User: The target is a bacterial DUF2116 family Zn-ribbon domain-containing protein: MKGCLECGRELLGRCDKKYCSDGCRNSYNNRVHREEMEESRLINRILNNNRKILKGLIIAGRRSSTLLELSEKGFNFRYSTSFEMKKNRKVVIYCYNYSYIIGSKGIVYVAQKII

The starting nanobody, numbered sequentially along its chain, is: QVQLQESGGGLVQAGGSLRLSCAASGSNADLILMGWYRQAPGKEREQVAGIGILGSTGYADSVKGRFTISRDNDTVYLQMNSLKPEDTAVYYCAALFLIRGEPLTMETYWGQGTQVTVSS

Computed backbone of the complex, before any changes:
């Protein structure tokens, strides 16, 4: 059974019809767009919070932190903008123009990337 | 605690394709990054491809355009197309985990390796 993608009402007419009206088509497209934008805003909020934390360390003149300190500040290690896997199994993780490297014993080295 | 299960290696003729898979699991551990490394006889283990949680990917120059890494939940796949004899190696899955404990640690775990052999 073919129904309108927005309201579910039975579609009559053309076999390729997706919406019962221009109103439903516009409503569906607007809703889908809003949902995609909400997901993007959530991800960006997390990434921007991570960036703010790293920036704060750099502004304070620091070159390192710890997994614990970053975790307590609300740093989310699952979210990054990119990474590089280096020789000797080192990984450089980027949050925009800031980077961090996980060292031994929970030490985390931080830097601002020069672009 | 953390387990990696690899599969998909084998023998293939040059120009052929293989698909590797690696499933990661672990209690009290958050998966951060997954990837593939390879080691040919007499050479150091080298990066092949990696993937982050948000879908960012990275590839070694020697495999760009031929290999594709993808992820479905905690399983990573490496689609290897247009294989060359130079791709012959043992391929290792690697996963970076945040281990929730006292202390909090971040560790890389390795699979057992799967042989890929590309004949001329």
């Amino acid at each position: 059974m073919k129904g309108c993608l927005e309201c579910g009402r039975e579609l009559l007419g053309r076999c390729d019809k997706k919406y019962c009206s221009d109103g439903c088509r516009n409503s569906y497209n607007n809703r889908v767009h809003r949902e995609e934008m909400e997901e993007s805003r959530l991800i960006n909020r997390i990434l921007n919070n991570n960036r703010k934390i790293l920036k704060g360390l750099i502004i304070a003149g620091r070159r390192s932190s710890t997994l614990l300190e970053l975790s307590e500040k609300g740093f989310n290690f699952r979210y990054s903008t990119s990474f590089e896997m280096k020789k000797n199994r080192k990984v450089v993780i980027y949050c925009y123009n800031y980077s961090y490297i996980i060292g031994s014993k929970g030490i985390v080295y931080v830097a601002q990337k020069i672009i | 605690q953390v387990q990696l299960q690899e599969s998909g290696g084998g023998l293939v003729q040059a120009g052929g394709s293989l698909r590797l898979s690696c499933a990661a699991s672990g209690s009290n551990a958050d998966l951060i990054l997954m990837g593939w490394y390879r080691q040919a006889p007499g050479k150091e283990r080298e990066q092949v491809a990696g993937i982050g949680i948000l879908g960012s990917t990275g590839y070694a120059d020697s495999v760009k355009g031929r290999f594709t890494i993808s992820r479905d939940n905690d399983t990573v796949y490496l689609q290897m197309n247009s294989l060359k004899p130079e791709d012959t190696a043992v391929y290792y899955c690697a996963a970076l985990f945040l281990i929730r404990g006292e202390p909090l640690t971040m560790e890389t775990y390795w699979g057992q390796g799967t042989q890929v052999t590309v004949s001329s």

Reply: Every structure described here, and every gain, loss or lack of change, is computed rather than measured.

User: What does G50K do to the binder's predicted affinity for the target?

Reply: It lowers it sharply in the prediction. G50, in the binder's CDR2, only grazes target F83 and M85, and with lysine there the nanobody has no reliable placement. A plausible cause is the cost of burying a charge beside two nonpolar side chains. The starting sequence remains the working design.

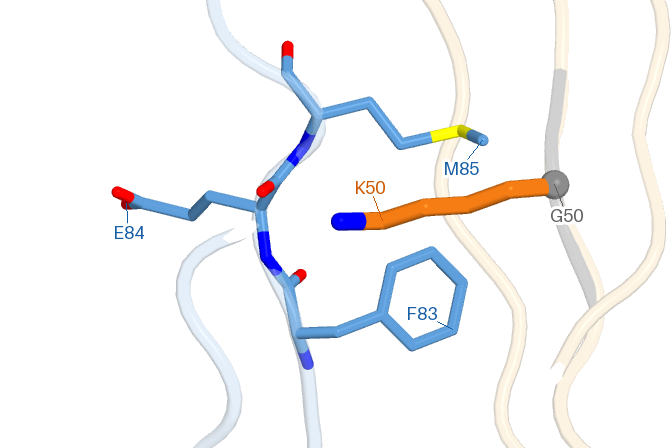
G50K laid onto the earlier pose near target F83, E84 and M85, with the old residue gray, the new one orange and target residues blue. Dashes in these pictures mark polar contacts in a single prediction; some don't hold up in repeat predictions, and the text doesn't count them.

User: So if I introduce I32V+I53V, does predicted binding go down?

Reply: No, it is predicted to go up, and this becomes the working design. In CDR1, I32 rests against target F77 and R78, while V32 keeps only F77. In CDR2, I53 meets target R78, while V53 also reaches Y79. Valine is branched like isoleucine but one carbon smaller, which may let the loops settle better, though neither edit can be credited separately.

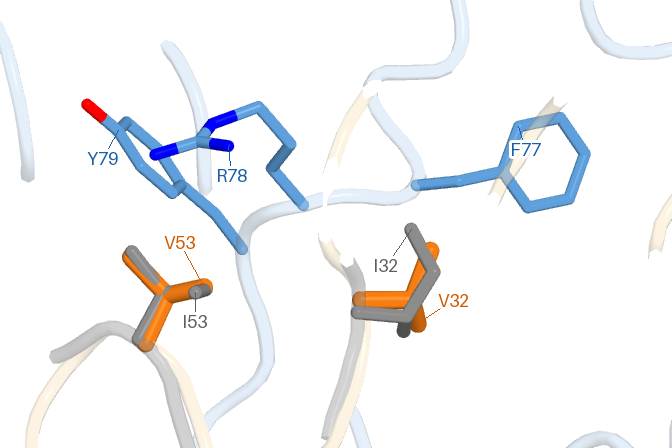
I32V+I53V beside target F77, R78 and Y79.

User: Is S56T bad news for binding?

Reply: Yes, the prediction is weaker binding, so serine stays. S56 in CDR2 lies against target F83, whereas threonine meets target S82 instead, and binder V53 loses target Y79. Giving up contact with two aromatic rings for a small polar partner is probably a poor trade.

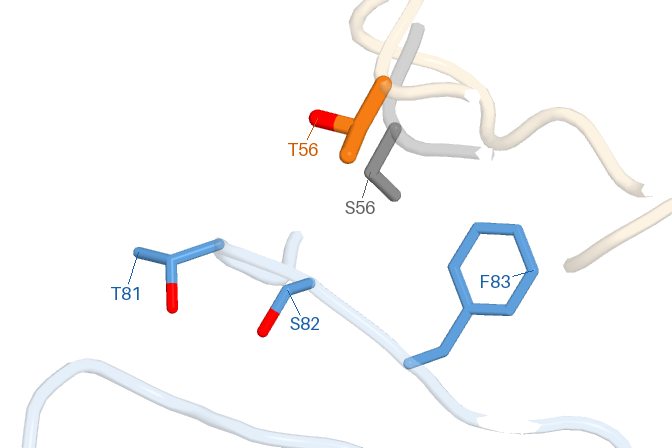
S56T with target T81, S82 and F83.

User: What does L33F+Y59W+L104G+T105S do to affinity?

Reply: It greatly lowers predicted affinity, and the set is dropped. Beforehand, binder L33 sits against target F83 and binder L104, in CDR3, against target L67. Binder Y59 and T105 just brush target M85 and L67, respectively. The variant has no dependable bound structure. Larger rings may crowd the interface, and glycine removes a hydrophobic side chain, but this round cannot separate those effects.

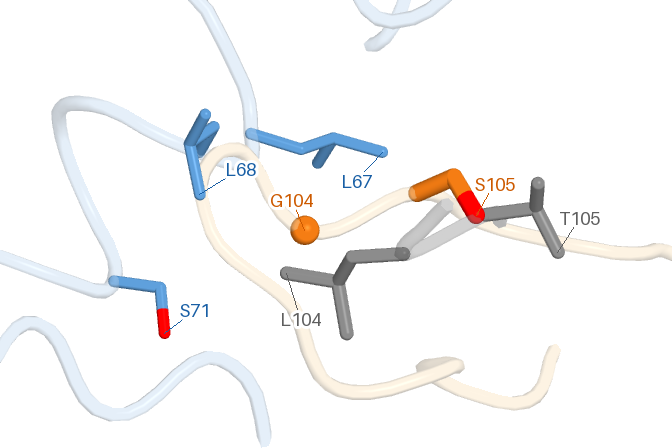
L104G+T105S laid onto the earlier pose near target L67, L68 and S71.

User: If I introduce A29V+L31N, does binding go down?

Reply: Yes, modelled binding drops steeply, so the pair is discarded. In CDR1, A29 has no consistent target partner, while L31 makes a backbone hydrogen bond to target R78. The edited binder cannot be placed with confidence. A change in loop shape is possible, but the contacts do not identify a cause.

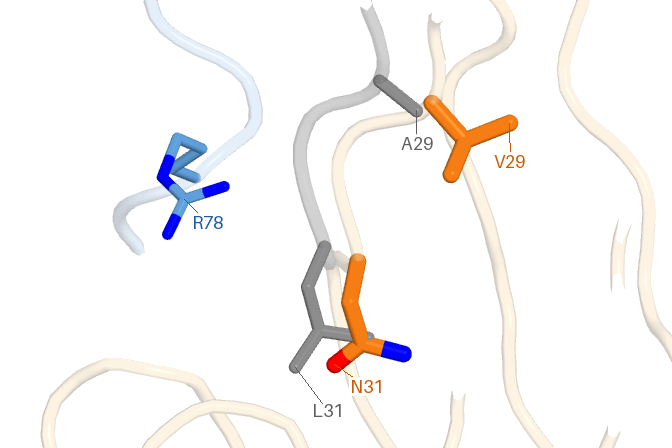
A29V+L31N near target R78.

User: Is D30I bad news for the binder?

Reply: Yes, very bad news for predicted binding, and the working design stands. D30 in CDR1 lies against target R78, and with isoleucine no convincing complex emerges. Aspartate's negative charge may help beside arginine in this particular design, although no salt bridge is seen.

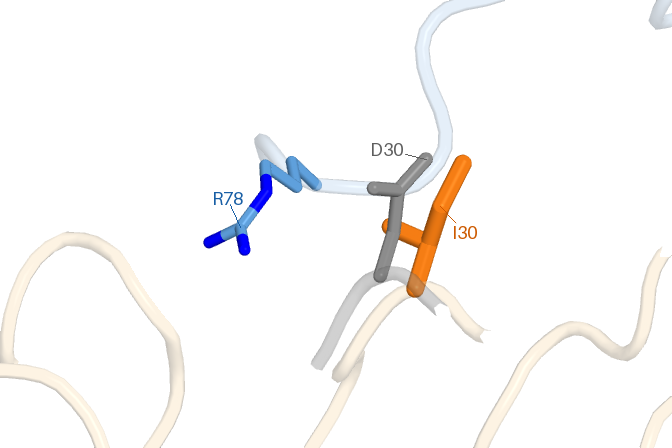
D30I next to target R78.

User: What happens to affinity with L33K+G52R+S56N+T57V?

Reply: Computed affinity falls a long way, and none of these is kept. All four positions border target F83: binder L33 and S56 press against it, while G52 and T57 skim it. Afterwards the binding geometry is uncertain. Two new positive charges around a phenylalanine ring seem a poor match, though the blame may be shared.

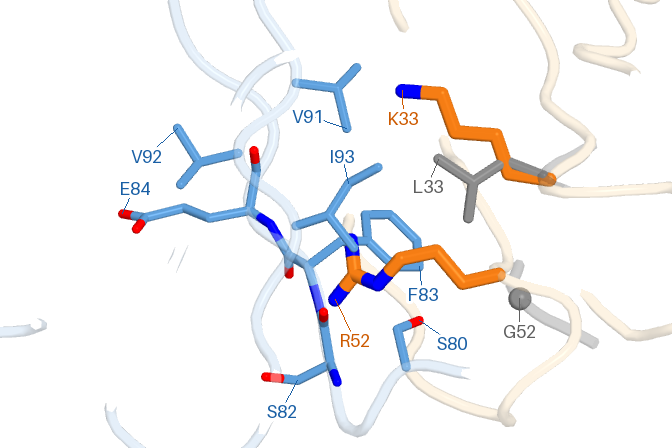
L33K+G52R laid onto the earlier pose, with target residues including S82, F83, V91 and I93.

User: So if I introduce T105S alone, does binding go down?

Reply: No, it holds about steady in the prediction, and T105 is retained. Either side chain at this CDR3 position makes only glancing contact with target L67, so threonine's extra methyl seems to matter little. That suggests the earlier loss with L33F+Y59W+L104G+T105S depends on the other edits.

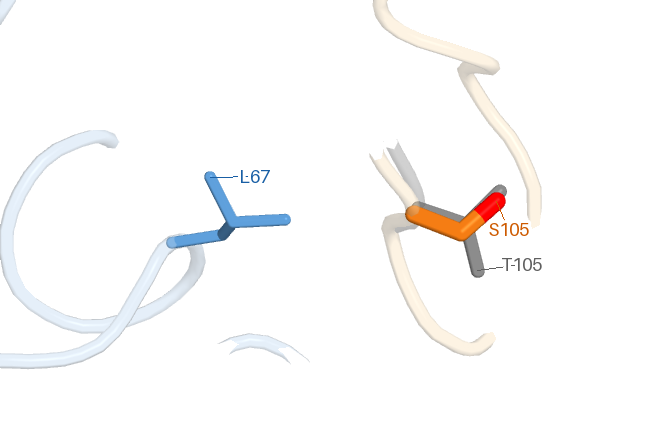
T105S beside target L67.

User: Would L31E+V53E be bad news for binding?

Reply: Yes, a large loss is predicted, and both edits are left behind. Binder L31 has its backbone hydrogen bond to target R78, and binder V53 nestles against target R78 and Y79. With the glutamates, no trustworthy arrangement appears. Acids might look attractive near arginine, but position 53 may need nonpolar contact with the arginine's stem and the tyrosine ring.

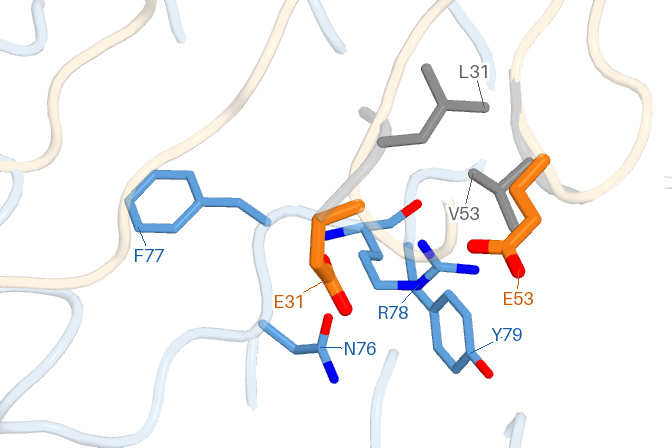
L31E+V53E laid onto the earlier pose near target N76, F77, R78 and Y79.

User: What does L31N by itself do to affinity?

Reply: It raises predicted affinity and joins the working design. N31 makes a backbone hydrogen bond to target R78 just as L31 does, so the contacts do not explain the gain. The result does point to A29V, alone or in combination with asparagine, as the trouble in A29V+L31N.

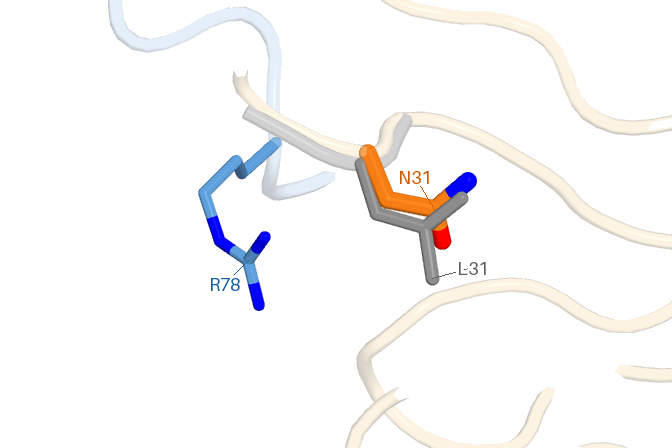
L31N with target R78.

User: If I now introduce D30I+G52L+G58K+R100Y, does binding go down?

Reply: No, it is computed to go up, and all four are carried forward. In CDR2, G52 hardly reaches target F83, whereas L52 covers target S80, S82 and F83. G58 skims target F83 and M85, whereas K58 lies firmly along F83. I30 adds target F77 to the existing R78 contact, and Y100 in CDR3 brushes target S71, where R100 has no steady partner. Elsewhere, binder D74 gains a salt bridge to target R78, and binder L33 trades target I93 for V91.

Filling the space left by the glycines may help, but no edit is isolated. D30I is harmful alone in an earlier design, so either its effect depends on its neighbours or the other edits outweigh it.

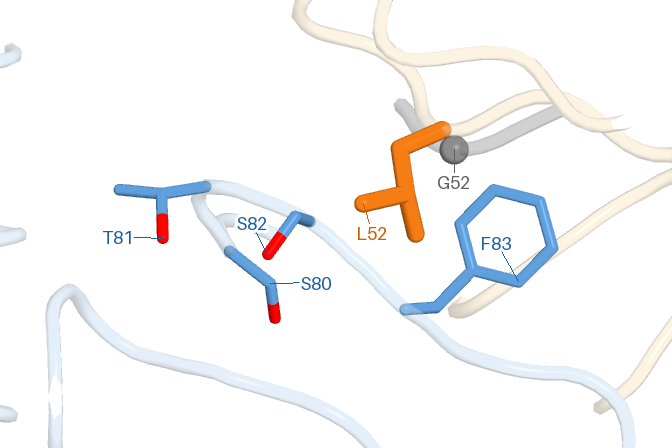
G52L with target S80, T81, S82 and F83.

User: Is G50M bad news for binding?

Reply: No, neither good nor bad by the prediction, so G50 stays. Glycine only grazes target F83, while methionine settles against target F83 and M85, and binder S56 also closes on that ring. Extra contact evidently need not bring a gain. Since a long side chain fits here, charge is a likelier problem than size for G50K, although the surrounding design has changed.

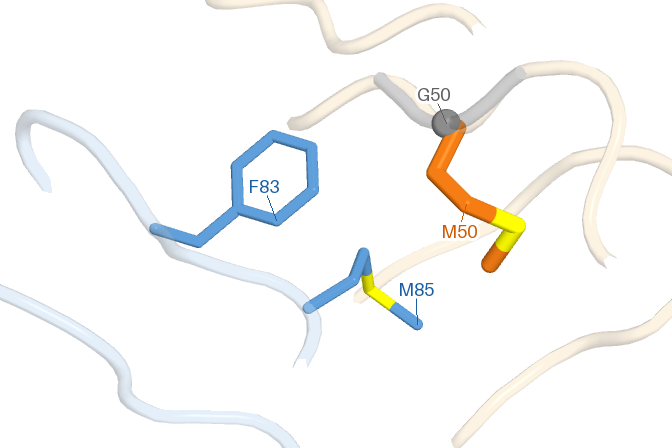
G50M beside target F83 and M85.

User: What does L52V+S56L do to affinity?

Reply: It lowers the expected affinity substantially, and the pair is rejected. V52 keeps target F83 but lacks leucine's reach to S80 and S82. Binder position 56 exchanges light contact with target T81, S82 and F83 for light contact with S80. Binder Y37 gains target M85, but the D74 salt bridge disappears, as do the contacts of I30 with target F77 and L33 with target V91. The disturbance seems to spread well beyond CDR2.

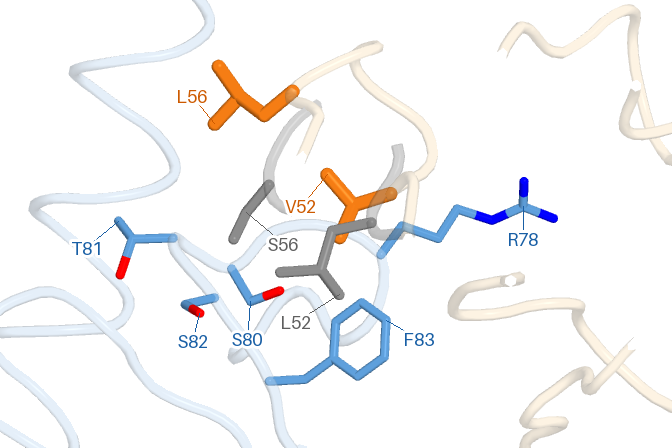
L52V+S56L with target R78 and S80 through F83.

User: So if I introduce V32L+K58F, does binding go down?

Reply: Yes, predicted binding drops heavily, leaving the working design unchanged. Binder V32 and K58 lean on target F77 and F83, respectively, and their replacements leave the complex poorly defined. Hydrophobic residues suit those rings in principle, so shape or bulk may be at fault, at either position.

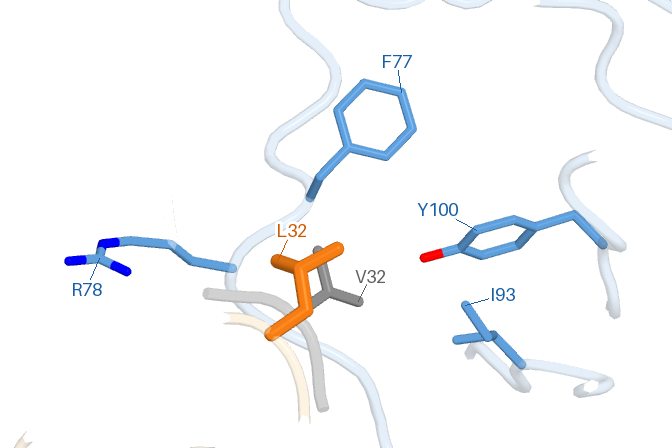
V32L among target F77, R78, I93 and Y100.

User: Is I51L+L52T+S56L+K58I bad news?

Reply: Yes, modelled binding is far weaker, and the set is not adopted. L51 still just grazes target F83, and I58 keeps lysine's contact with it. T52 holds that ring but loses target S80 and S82, while L56 brushes target S80 instead of T81 through F83. The nanobody shifts: binder L33 moves from target V91 to I93, binder Y37 and L96 pick up target M85 and V91, and binder I30 and V32 both leave target F77. The new contacts apparently do not repay those losses.

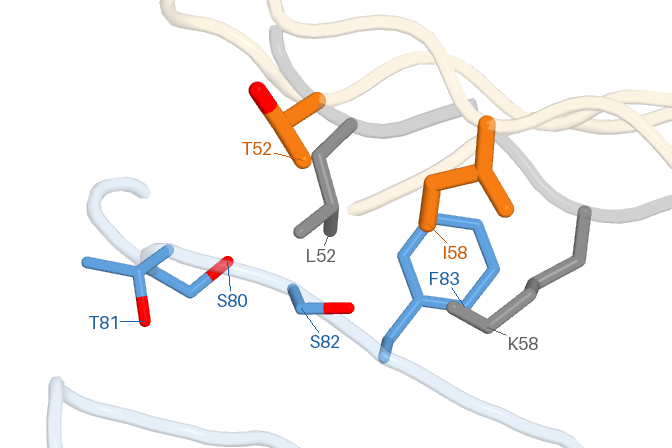
L52T+K58I with target S80, T81, S82 and F83.

User: What does V32I+I51T+L52Q+S56F do to affinity?

Reply: It lowers computed affinity markedly, so the working design stays. I32 adds target R78 to F77, and T51 remains marginal at target F83. Q52 hydrogen-bonds to target S80, including its backbone, but gives up S82 and F83. F56 reaches target I43 and L47, away from the strand that serine skims.

The binder shifts again, with the same changes at L33, Y37 and L96. Its I30 loses target F77, and its R45 moves away from the like-charged target R89. New hydrogen bonds must pay for displacing water, so they may be a poor substitute for leucine's fit, though any of the edits could contribute.

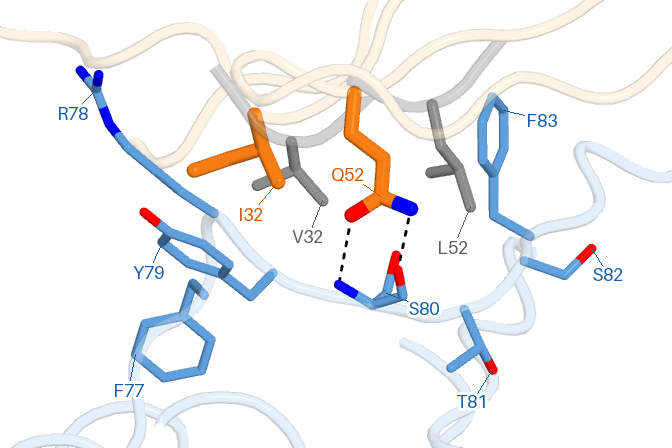
V32I+L52Q with target F77 through F83.

User: If I introduce I51V+S56G+Y100P+T105Q, does binding go down?

Reply: Yes, it is predicted to drop sharply, and these edits are set aside. The original binder residues make only faint contacts: I51 with target F83, S56 with target T81 through F83, Y100 with target S71 and T105 with target L67. Those hardly explain why the variant finds no reliable bound position. Glycine loosens a backbone and proline restricts it, so altered loop shapes are one possibility.

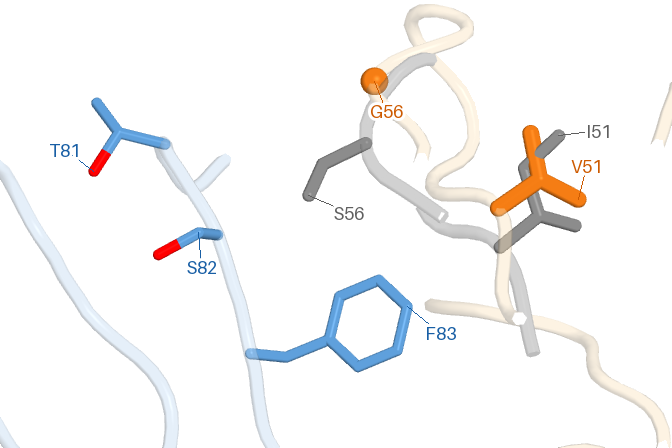
I51V+S56G near target T81, S82 and F83.

User: Which design is best overall, and what does this target want from a binder?

Reply: The best carries D30I+L31N+I32V+G52L+I53V+G58K+R100Y. It is predicted to bind far better than the start, with a confidently modelled interface: QVQLQESGGGLVQAGGSLRLSCAASGSNAINVLMGWYRQAPGKEREQVAGILVLGSTKYADSVKGRFTISRDNDTVYLQMNSLKPEDTAVYYCAALFLIYGEPLTMETYWGQGTQVTVSS

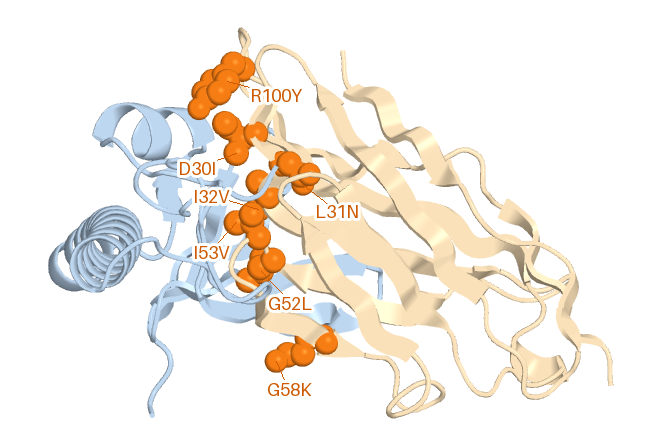
The whole final complex, with the target pale blue, the binder pale orange and side chains that differ from the start as orange spheres.

The predictions favor well-fitted, mostly aliphatic side chains around the target's aromatic rings. Binder I30 and V32 meet target F77, V53 meets target R78 and Y79, and L54 spans target Y79 and the helical I43 and L47. On the strand, target F83 is surrounded by binder L33, L52 and K58. In CDR3, hydrophobic L98, L104 and M106 gather around target L67.

Polar help centres on target R78, through the backbone hydrogen bond of binder N31 and the salt bridge from framework D74. Binder R45 and R71 remain near like charges on target R89 and R78, and edits at those two binder positions are untested.

The predictions favor keeping the valines at binder 32 and 53, leucine at 52 and serine at 56. They disfavor lysine at 50 and threonine at 56 and, on the weaker evidence of combined edits, valine at 29, charges at 33, 52 or 53, shorter or polar replacements for L52, and glycine at 104 or proline at 100.